# Designing a minibinder against insulin-like growth factor-binding protein 7

The target was insulin-like growth factor-binding protein 7.

Target sequence: MSLSSAPVIVTAPGEVYNVSGSQVYLSCEAVGVPTPVLTWKKVLSGKKRMELLPGDRDNLAIQTRGGPEKHEVTGWVLISPLTREEEGSYECHATNAKGEASAVGAIYLVESSDDIIKKGNGQTQADKPLGKLEEPHTHTLREVA

Starting binder: GPAPTAEEEARAQELAEEFVARAVEGVRTYEEAEALFLASVPELKRRMAELGFSEGFSETVLSRIRIMLRFEYYIERPRRELAARLAQ

The two are predicted to dock like this:
Amino acid sequence: MSLSSAPVIVTAPGEVYNVSGSQVYLSCEAVGVPTPVLTWKKVLSGKKRMELLPGDRDNLAIQTRGGPEKHEVTGWVLISPLTREEEGSYECHATNAKGEASAVGAIYLVESSDDIIKKGNGQTQADKPLGKLEEPHTHTLREVA
Amino acid sequence: GPAPTAEEEARAQELAEEFVARAVEGVRTYEEAEALFLASVPELKRRMAELGFSEGFSETVLSRIRIMLRFEYYIERPRRELAARLAQ
């Protein structure tokens, strides 16, 4: 007997604020039977169109993790470094044979680290930004080939 | 060069996720994973050329893999280890 169910977003991406040059991520978690497929799109400002990610960007990657036993999937949009071009709204879209669900998050640039706190976003997704992933014990930063 | 097609993007994502999953298996540090990645760049480029990717798009995919590796070691792995400890 199959216990099929349409996708449900159980963790929405929310809003992330950080400065130019930082590393940030958005996350989204969905459940459903069969396990949903997640996709990410960026809403193009002033337009009714959405760009399928990761797109033609060298500072943005998508990561997905899921377990069929749990009927869960988690996805991330990873940005390193953050620039004005990544500012805006992002849609997490979950689909399976039984239906679909969506949630919207956003990334905003701020002028300084003080403004991160003043915006009221507790840095939930920025508490572990990729900017903290610099390797301080490495003497040389390698150039992107 | 021309923008990648939707099919090229799908193949690129599969290639990147497959590589990251295999590269991190049994590898304890980001430094070791990065070394494996760098040693694999010629083969990754050959595979991407066989898939028809432009040189520019191939460099973009390599950049994505590096971002994904950093995320694995500095964000996701610590998160999983903490969650496992809290479940005990």
């Amino acid at each position: 007997m199959s216990l099929s169910s349409a996708p449900v977003i159980v963790t929405a991406p929310g809003e992330v604020y950080n400065v130019s040059g930082s590393q940030v991520y958005l996350s989204c978690e969905a459940v459903g039977v069969p396990t949903p497929v997640l996709t990410w799109k960026k809403v193009l400002s002033g337009k009714k169109r959405m760009e399928l990610l990761p797109g033609d960007r060298d500072n943005l990657a998508i990561q997905t993790r899921g377990g069929p036993e749990k009927h869960e999937v988690t996805g991330w949009v990873l940005i390193s470094p953050l620039t004005r071009e990544e500012e805006g709204s992002y849609e997490c879209h979950a689909t399976n044979a039984k239906g679909e669900a969506s949630a919207v998050g956003a990334i905003y640039l701020v002028e300084s680290s003080d403004d991160i706190i003043k915006k009221g976003n507790g840095q939930t997704q920025a508490d572990k930004p990729l900017g903290k992933l610099e390797e301080p014990h490495t003497h040389t930063l390698r150039e992107v080939a | 060069g021309p923008a990648p097609t939707a099919e090229e993007e799908a193949r690129a994502q599969e290639l990147a996720e497959e590589f990251v999953a295999r590269a991190v298996e049994g590898v304890r540090t980001y430094e070791e994973a990065e070394a494996l990645f760098l040693a694999s760049v010629p083969e990754l480029k050959r595979r991407m050329a066989e898939l028809g990717f432009s040189e520019g798009f191939s460099e973009t995919v390599l950049s994505r893999i590096r971002i994904m590796l950093r995320f694995e070691y500095y964000i996701e792995r610590p998160r999983r280890e903490l969650a496992a400890r809290l479940a005990q």

All structures and binding outcomes described here were computed, not measured.

## Helix 3 and the target's P54–N59 loop

The first candidate combined R64→Q and E72→D in the binder's helix 3 and came out far behind the starting design in the prediction. Binder R64 had rested against target P54 and A61 and hydrogen-bonded to the G55 backbone, while binder E72 had formed a salt bridge with target R65. With one charge removed and the other on a shorter side chain, no reliable complex emerged, though neither substitution could be blamed alone.

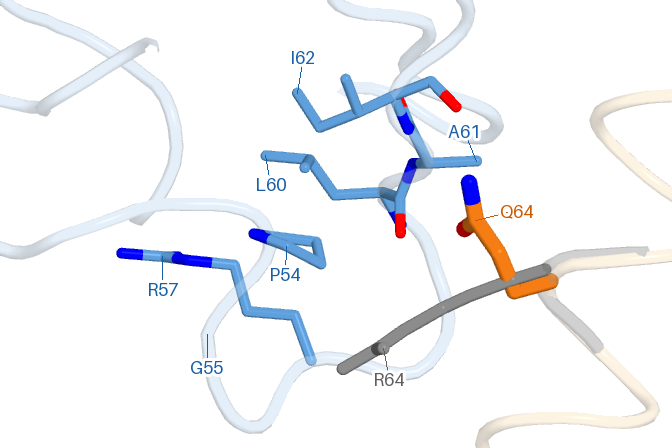
R64→Q laid onto the earlier pose, with the old side chain gray, the new one orange and target residues, including P54, G55 and A61, blue. Dashes in these pictures mark polar contacts in a single prediction; the text counts only contacts that most of the models share.

R64→L, tried alone, underperformed severely in silico. The binder could not be placed with confidence, suggesting that leucine's hydrocarbon was no replacement for a charged group that donated a hydrogen bond to the target loop.

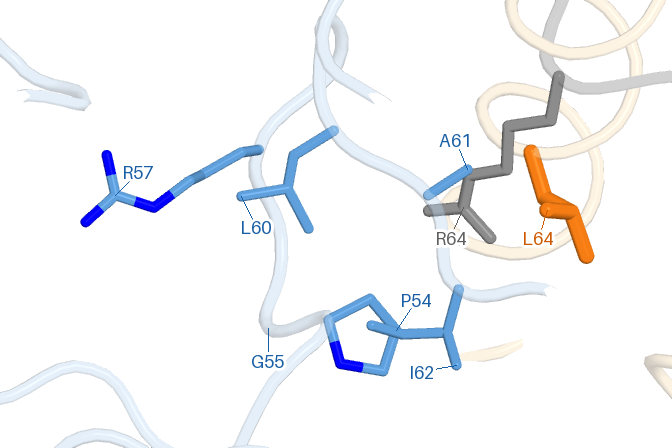
R64→L beside target P54, G55 and A61.

P4→A, in the binder's N-terminal loop, was predicted to be advantageous and became the incumbent, the best design so far. Proline had leaned on target D56, which alanine only grazed. The binder shifted, however: its E72 gained a hydrogen bond to target Q63, its Y74 met target K128, and its E76 formed a salt bridge with target R65. The benefit probably came from this repositioning.

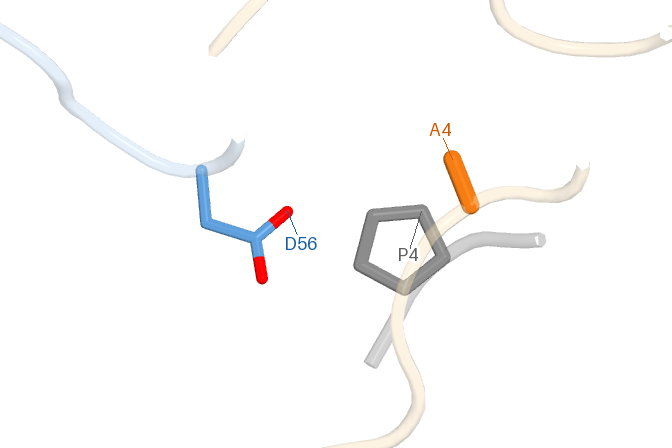
P4→A beside target D56.

The next candidate, R64→I, was predicted to be highly damaging. Arginine's contacts with target P54, G55 and A61 gave way to an uncertain placement. Like leucine, isoleucine had no polar group to offer the loop's backbone.

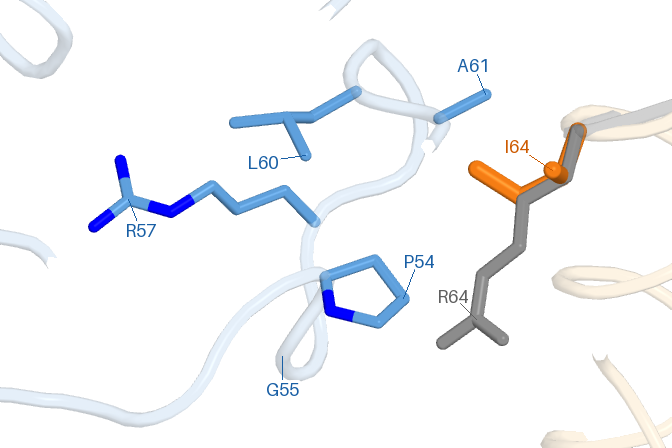
R64→I laid onto the earlier pose, near target P54, G55 and A61.

Pairing R64→Y with E72→W left the design far behind the incumbent in the prediction. Bulky aromatics replaced both the arginine at the target loop and the glutamate that had engaged target Q63 and R65, and no dependable pose remained. Either added bulk or lost charge could have been responsible.

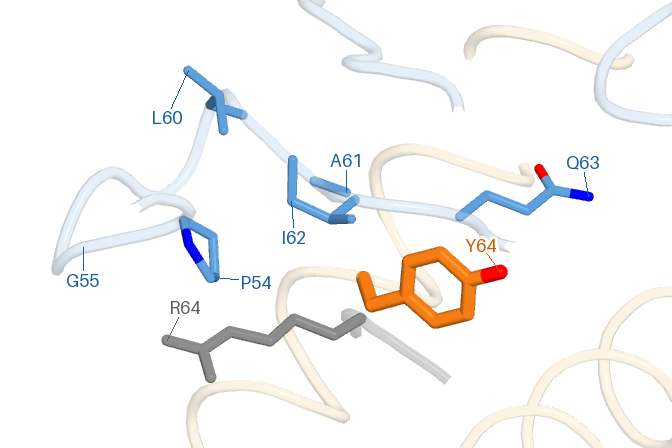
R64→Y with target P54, G55, A61 and Q63.

## Helix 3 across the target's loop and strands

S63→N was predicted to be tolerated, without displacing the incumbent. Serine had hydrogen-bonded to the backbone of target D58, whereas asparagine scarcely reached that residue. The pose shifted and binder Y74 left target K128, so neither contact appeared essential.

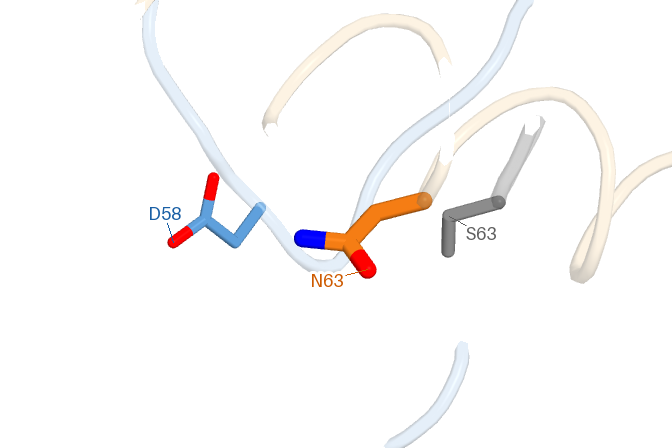
S63→N beside target D58.

Farther along helix 3, I75→V came out about level in the prediction and was not kept. Valine, one carbon smaller, still lay against target Y25 but no longer met Q125, and binder Y74 again lost target K128. The remaining hydrophobic contact apparently sufficed in this design.

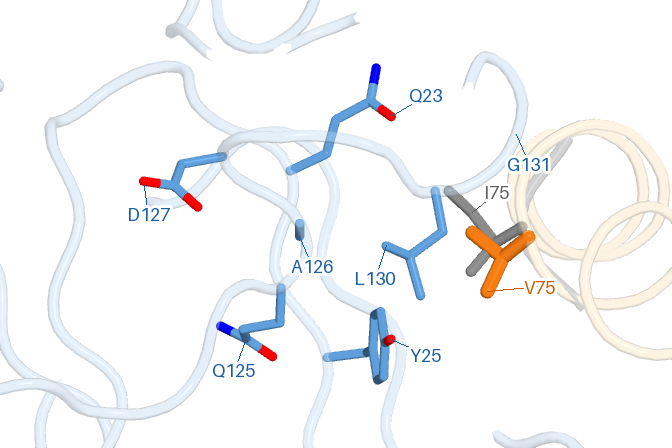
I75→V with target Y25, Q125 and nearby residues.

S63→E was predicted to diminish binding. The hydrogen bond to target D58 disappeared, and the binder adopted a different pose in which glutamate merely brushed target Q125, K128 and L133. Since neutral asparagine had been tolerated, repulsion from the acidic D58 was a plausible cause.

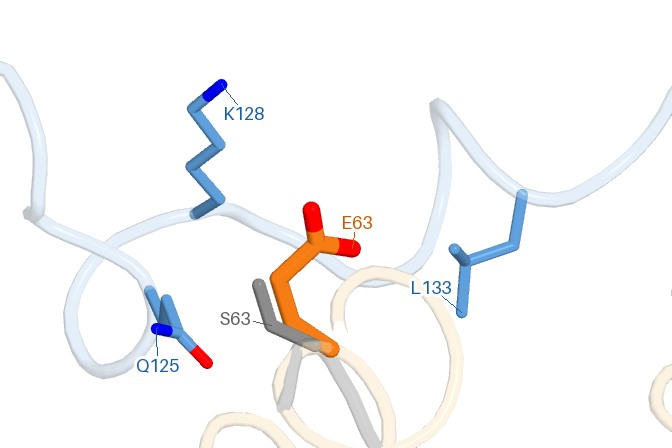
S63→E near target Q125, K128 and L133, with the old binder laid onto the new pose.

A charge reversal in helix 3, E76→K, underperformed the incumbent in silico. Lysine stayed against target W76 and hydrogen-bonded to Q63, but the salt bridge with R65 became a close approach of like charges, which probably outweighed the new bond. As the pose shifted, binder S63 and Y74 also lost their respective interactions with target D58 and K128.

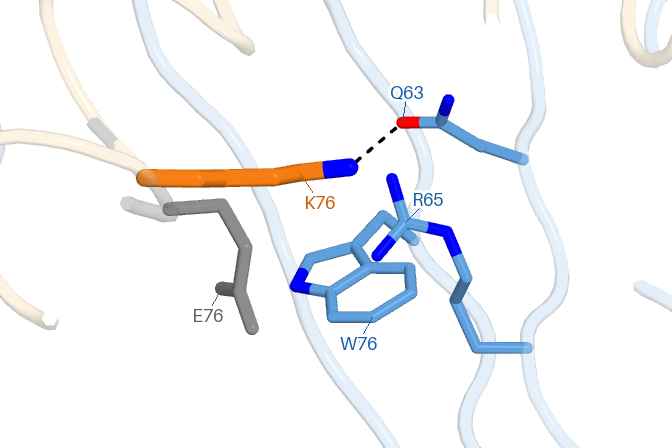
E76→K with target Q63, R65 and W76.

R64→M was predicted to diminish binding sharply. No credible pose replaced the one in which arginine had engaged target P54, G55 and A61. Methionine is long and flexible but uncharged, so reach alone seemed insufficient.

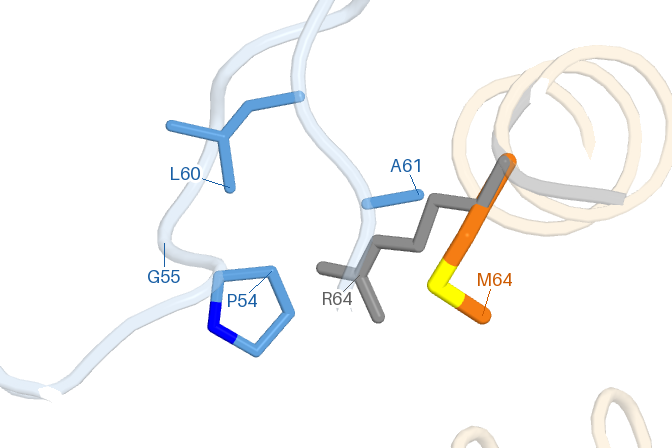
R64→M laid onto the earlier pose, near target P54, G55, L60 and A61.

The candidate carrying R79→Y, late in helix 3, fell far behind in the prediction. Neither side chain touched the target consistently, yet the binder moved, its E72 losing the hydrogen bond to target Q63 and its Y74 parting from target K128. The contacts did not readily explain so large a penalty.

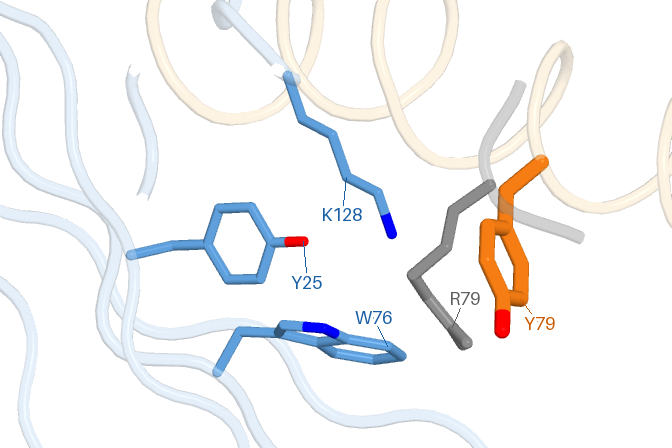
R79→Y with target Y25, W76 and K128.

## The backbone of the target loop

R64→K outperformed the incumbent in silico and was carried forward with P4→A. Where arginine had hydrogen-bonded to the backbone of target G55, lysine bonded to those of P54, G55, R57 and L60 while still resting on A61. Its compact ammonium group probably fitted among the loop's carbonyl oxygens better than arginine's broad, flat tip, while keeping the charge that the earlier replacements lacked. In the shifted pose, binder E9 met target G55 and binder F57 and T60 met target D56, although binder Y74 left target K128.

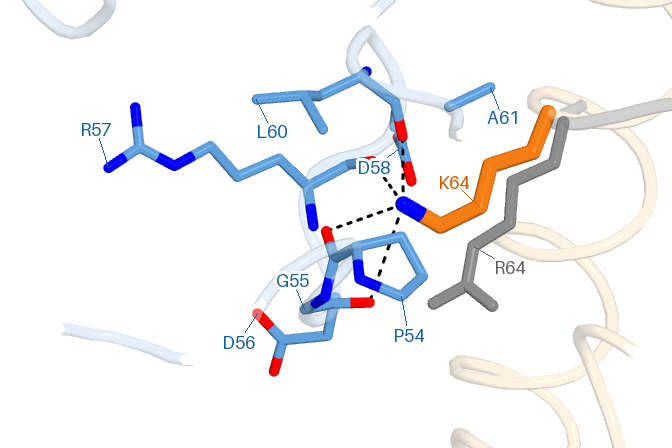
R64→K with target P54, G55, R57, L60 and A61.

Together, T60→N and K64→Y in helix 3 were predicted to be very damaging. Threonine had lain against target D56 and D58, but asparagine found no lasting partner. Tyrosine kept contact with target A61 and hydrogen-bonded to Q63 in a different pose, without lysine's backbone bonds. That loss was a likely contributor, although the substitutions were not separated.

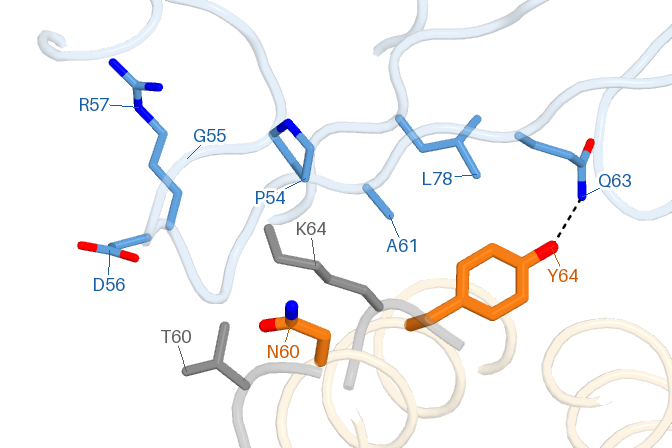
K64→Y and T60→N with target P54, G55, D56, A61 and Q63.

## The interface around target Y25 and D56

R70→G, in helix 3, underperformed heavily in silico. Arginine had packed against target L130, and with glycine the binder had no well-defined placement. Besides removing that contact, glycine may have destabilized the helix through its backbone flexibility.

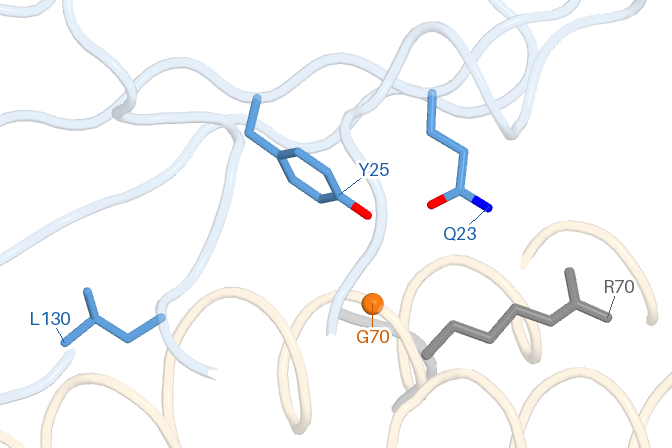
R70→G with target Q23, Y25 and L130.

I75→V was then tried on the incumbent containing K64, and it came out far behind in the prediction. Isoleucine had rested on target Y25, whereas the valine candidate yielded no trustworthy complex. The same substitution had been tolerated before R64→K, so the shifted pose perhaps depended more on isoleucine's extra reach. Tolerance in one background did not guarantee it in another.

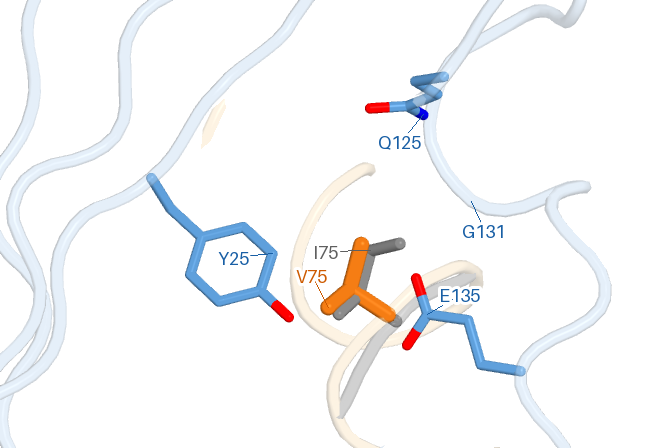
I75→V laid onto the earlier pose, near target Y25 and Q125.

E9→Q in helix 1, combined with T60→I in helix 3, was predicted to boost binding, and both entered the incumbent. Glutamine retained the packing against target G55 and added hydrogen bonds to its backbone and to D56. An amide can donate such bonds where a carboxylate cannot, and it may also have eased repulsion from the acidic loop. Isoleucine touched target D56 and D58 as threonine had. The gain could be credited only to the pair.

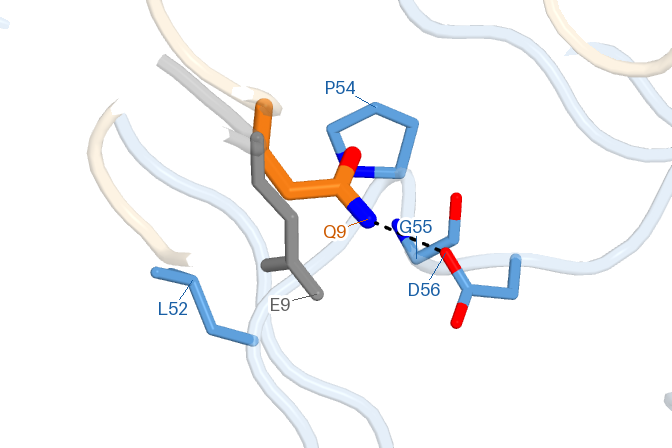
E9→Q with target L52, P54, G55 and D56.

F71→V, in helix 3, trailed the incumbent by a wide margin in silico. Phenylalanine had spanned Y25, W76 and L78 on the target's strands, whereas valine reached only L78. The pose shifted and binder K64 gained packing against target P54, which apparently could not offset the loss of the aromatic ring.

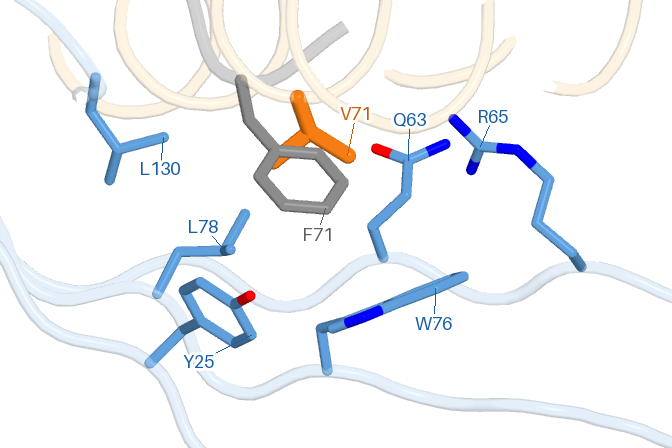
F71→V with target Y25, W76 and L78.

## The interface as a whole

The best design carried P4→A, E9→Q, T60→I and R64→K. It came out far ahead of the starting design in the prediction, with a confidently modelled interface.

Final binder: GPAATAEEQARAQELAEEFVARAVEGVRTYEEAEALFLASVPELKRRMAELGFSEGFSEIVLSKIRIMLRFEYYIERPRRELAARLAQ

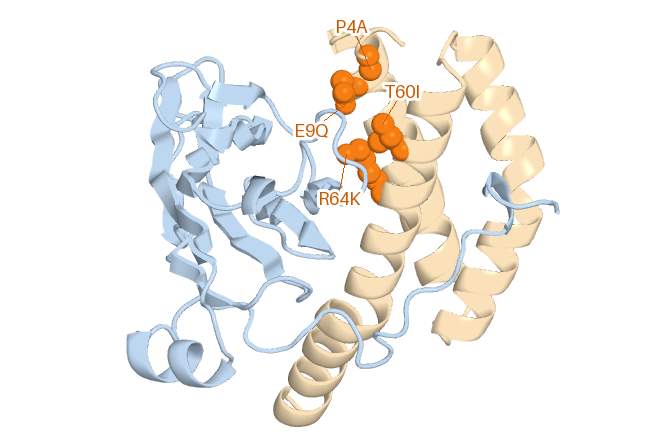
The final complex, with the target pale blue, the binder pale orange and the side chains that differ from the start as orange spheres.

At the target's P54–N59 loop, the predictions favored a positively charged hydrogen-bond donor at binder position 64, with lysine ahead of arginine. They also favored alanine over proline at position 4, and Q9 paired with I60. Position 63 accepted the small, neutral serine or asparagine.

On the target's strands, they favored large hydrophobic side chains: binder F71 across target Y25, W76 and L78, and binder I75 against Y25, particularly once K64 was present. Near target R65, glutamate was preferred to lysine at binder position 76. Binder E72 formed a salt bridge with that arginine but was never varied alone. Binder I67 and M68 covered target A61, and binder Q13 and E17 bonded to the backbones of target I62 and T64, though none was tested by substitution.

The predictions argued against an uncharged residue at binder position 64, an acid at 63, a positive charge at 76 and smaller side chains at 71 or 75. They also disfavored glycine at 70 and tyrosine at 79, even though neither position made a steady contact in the final interface.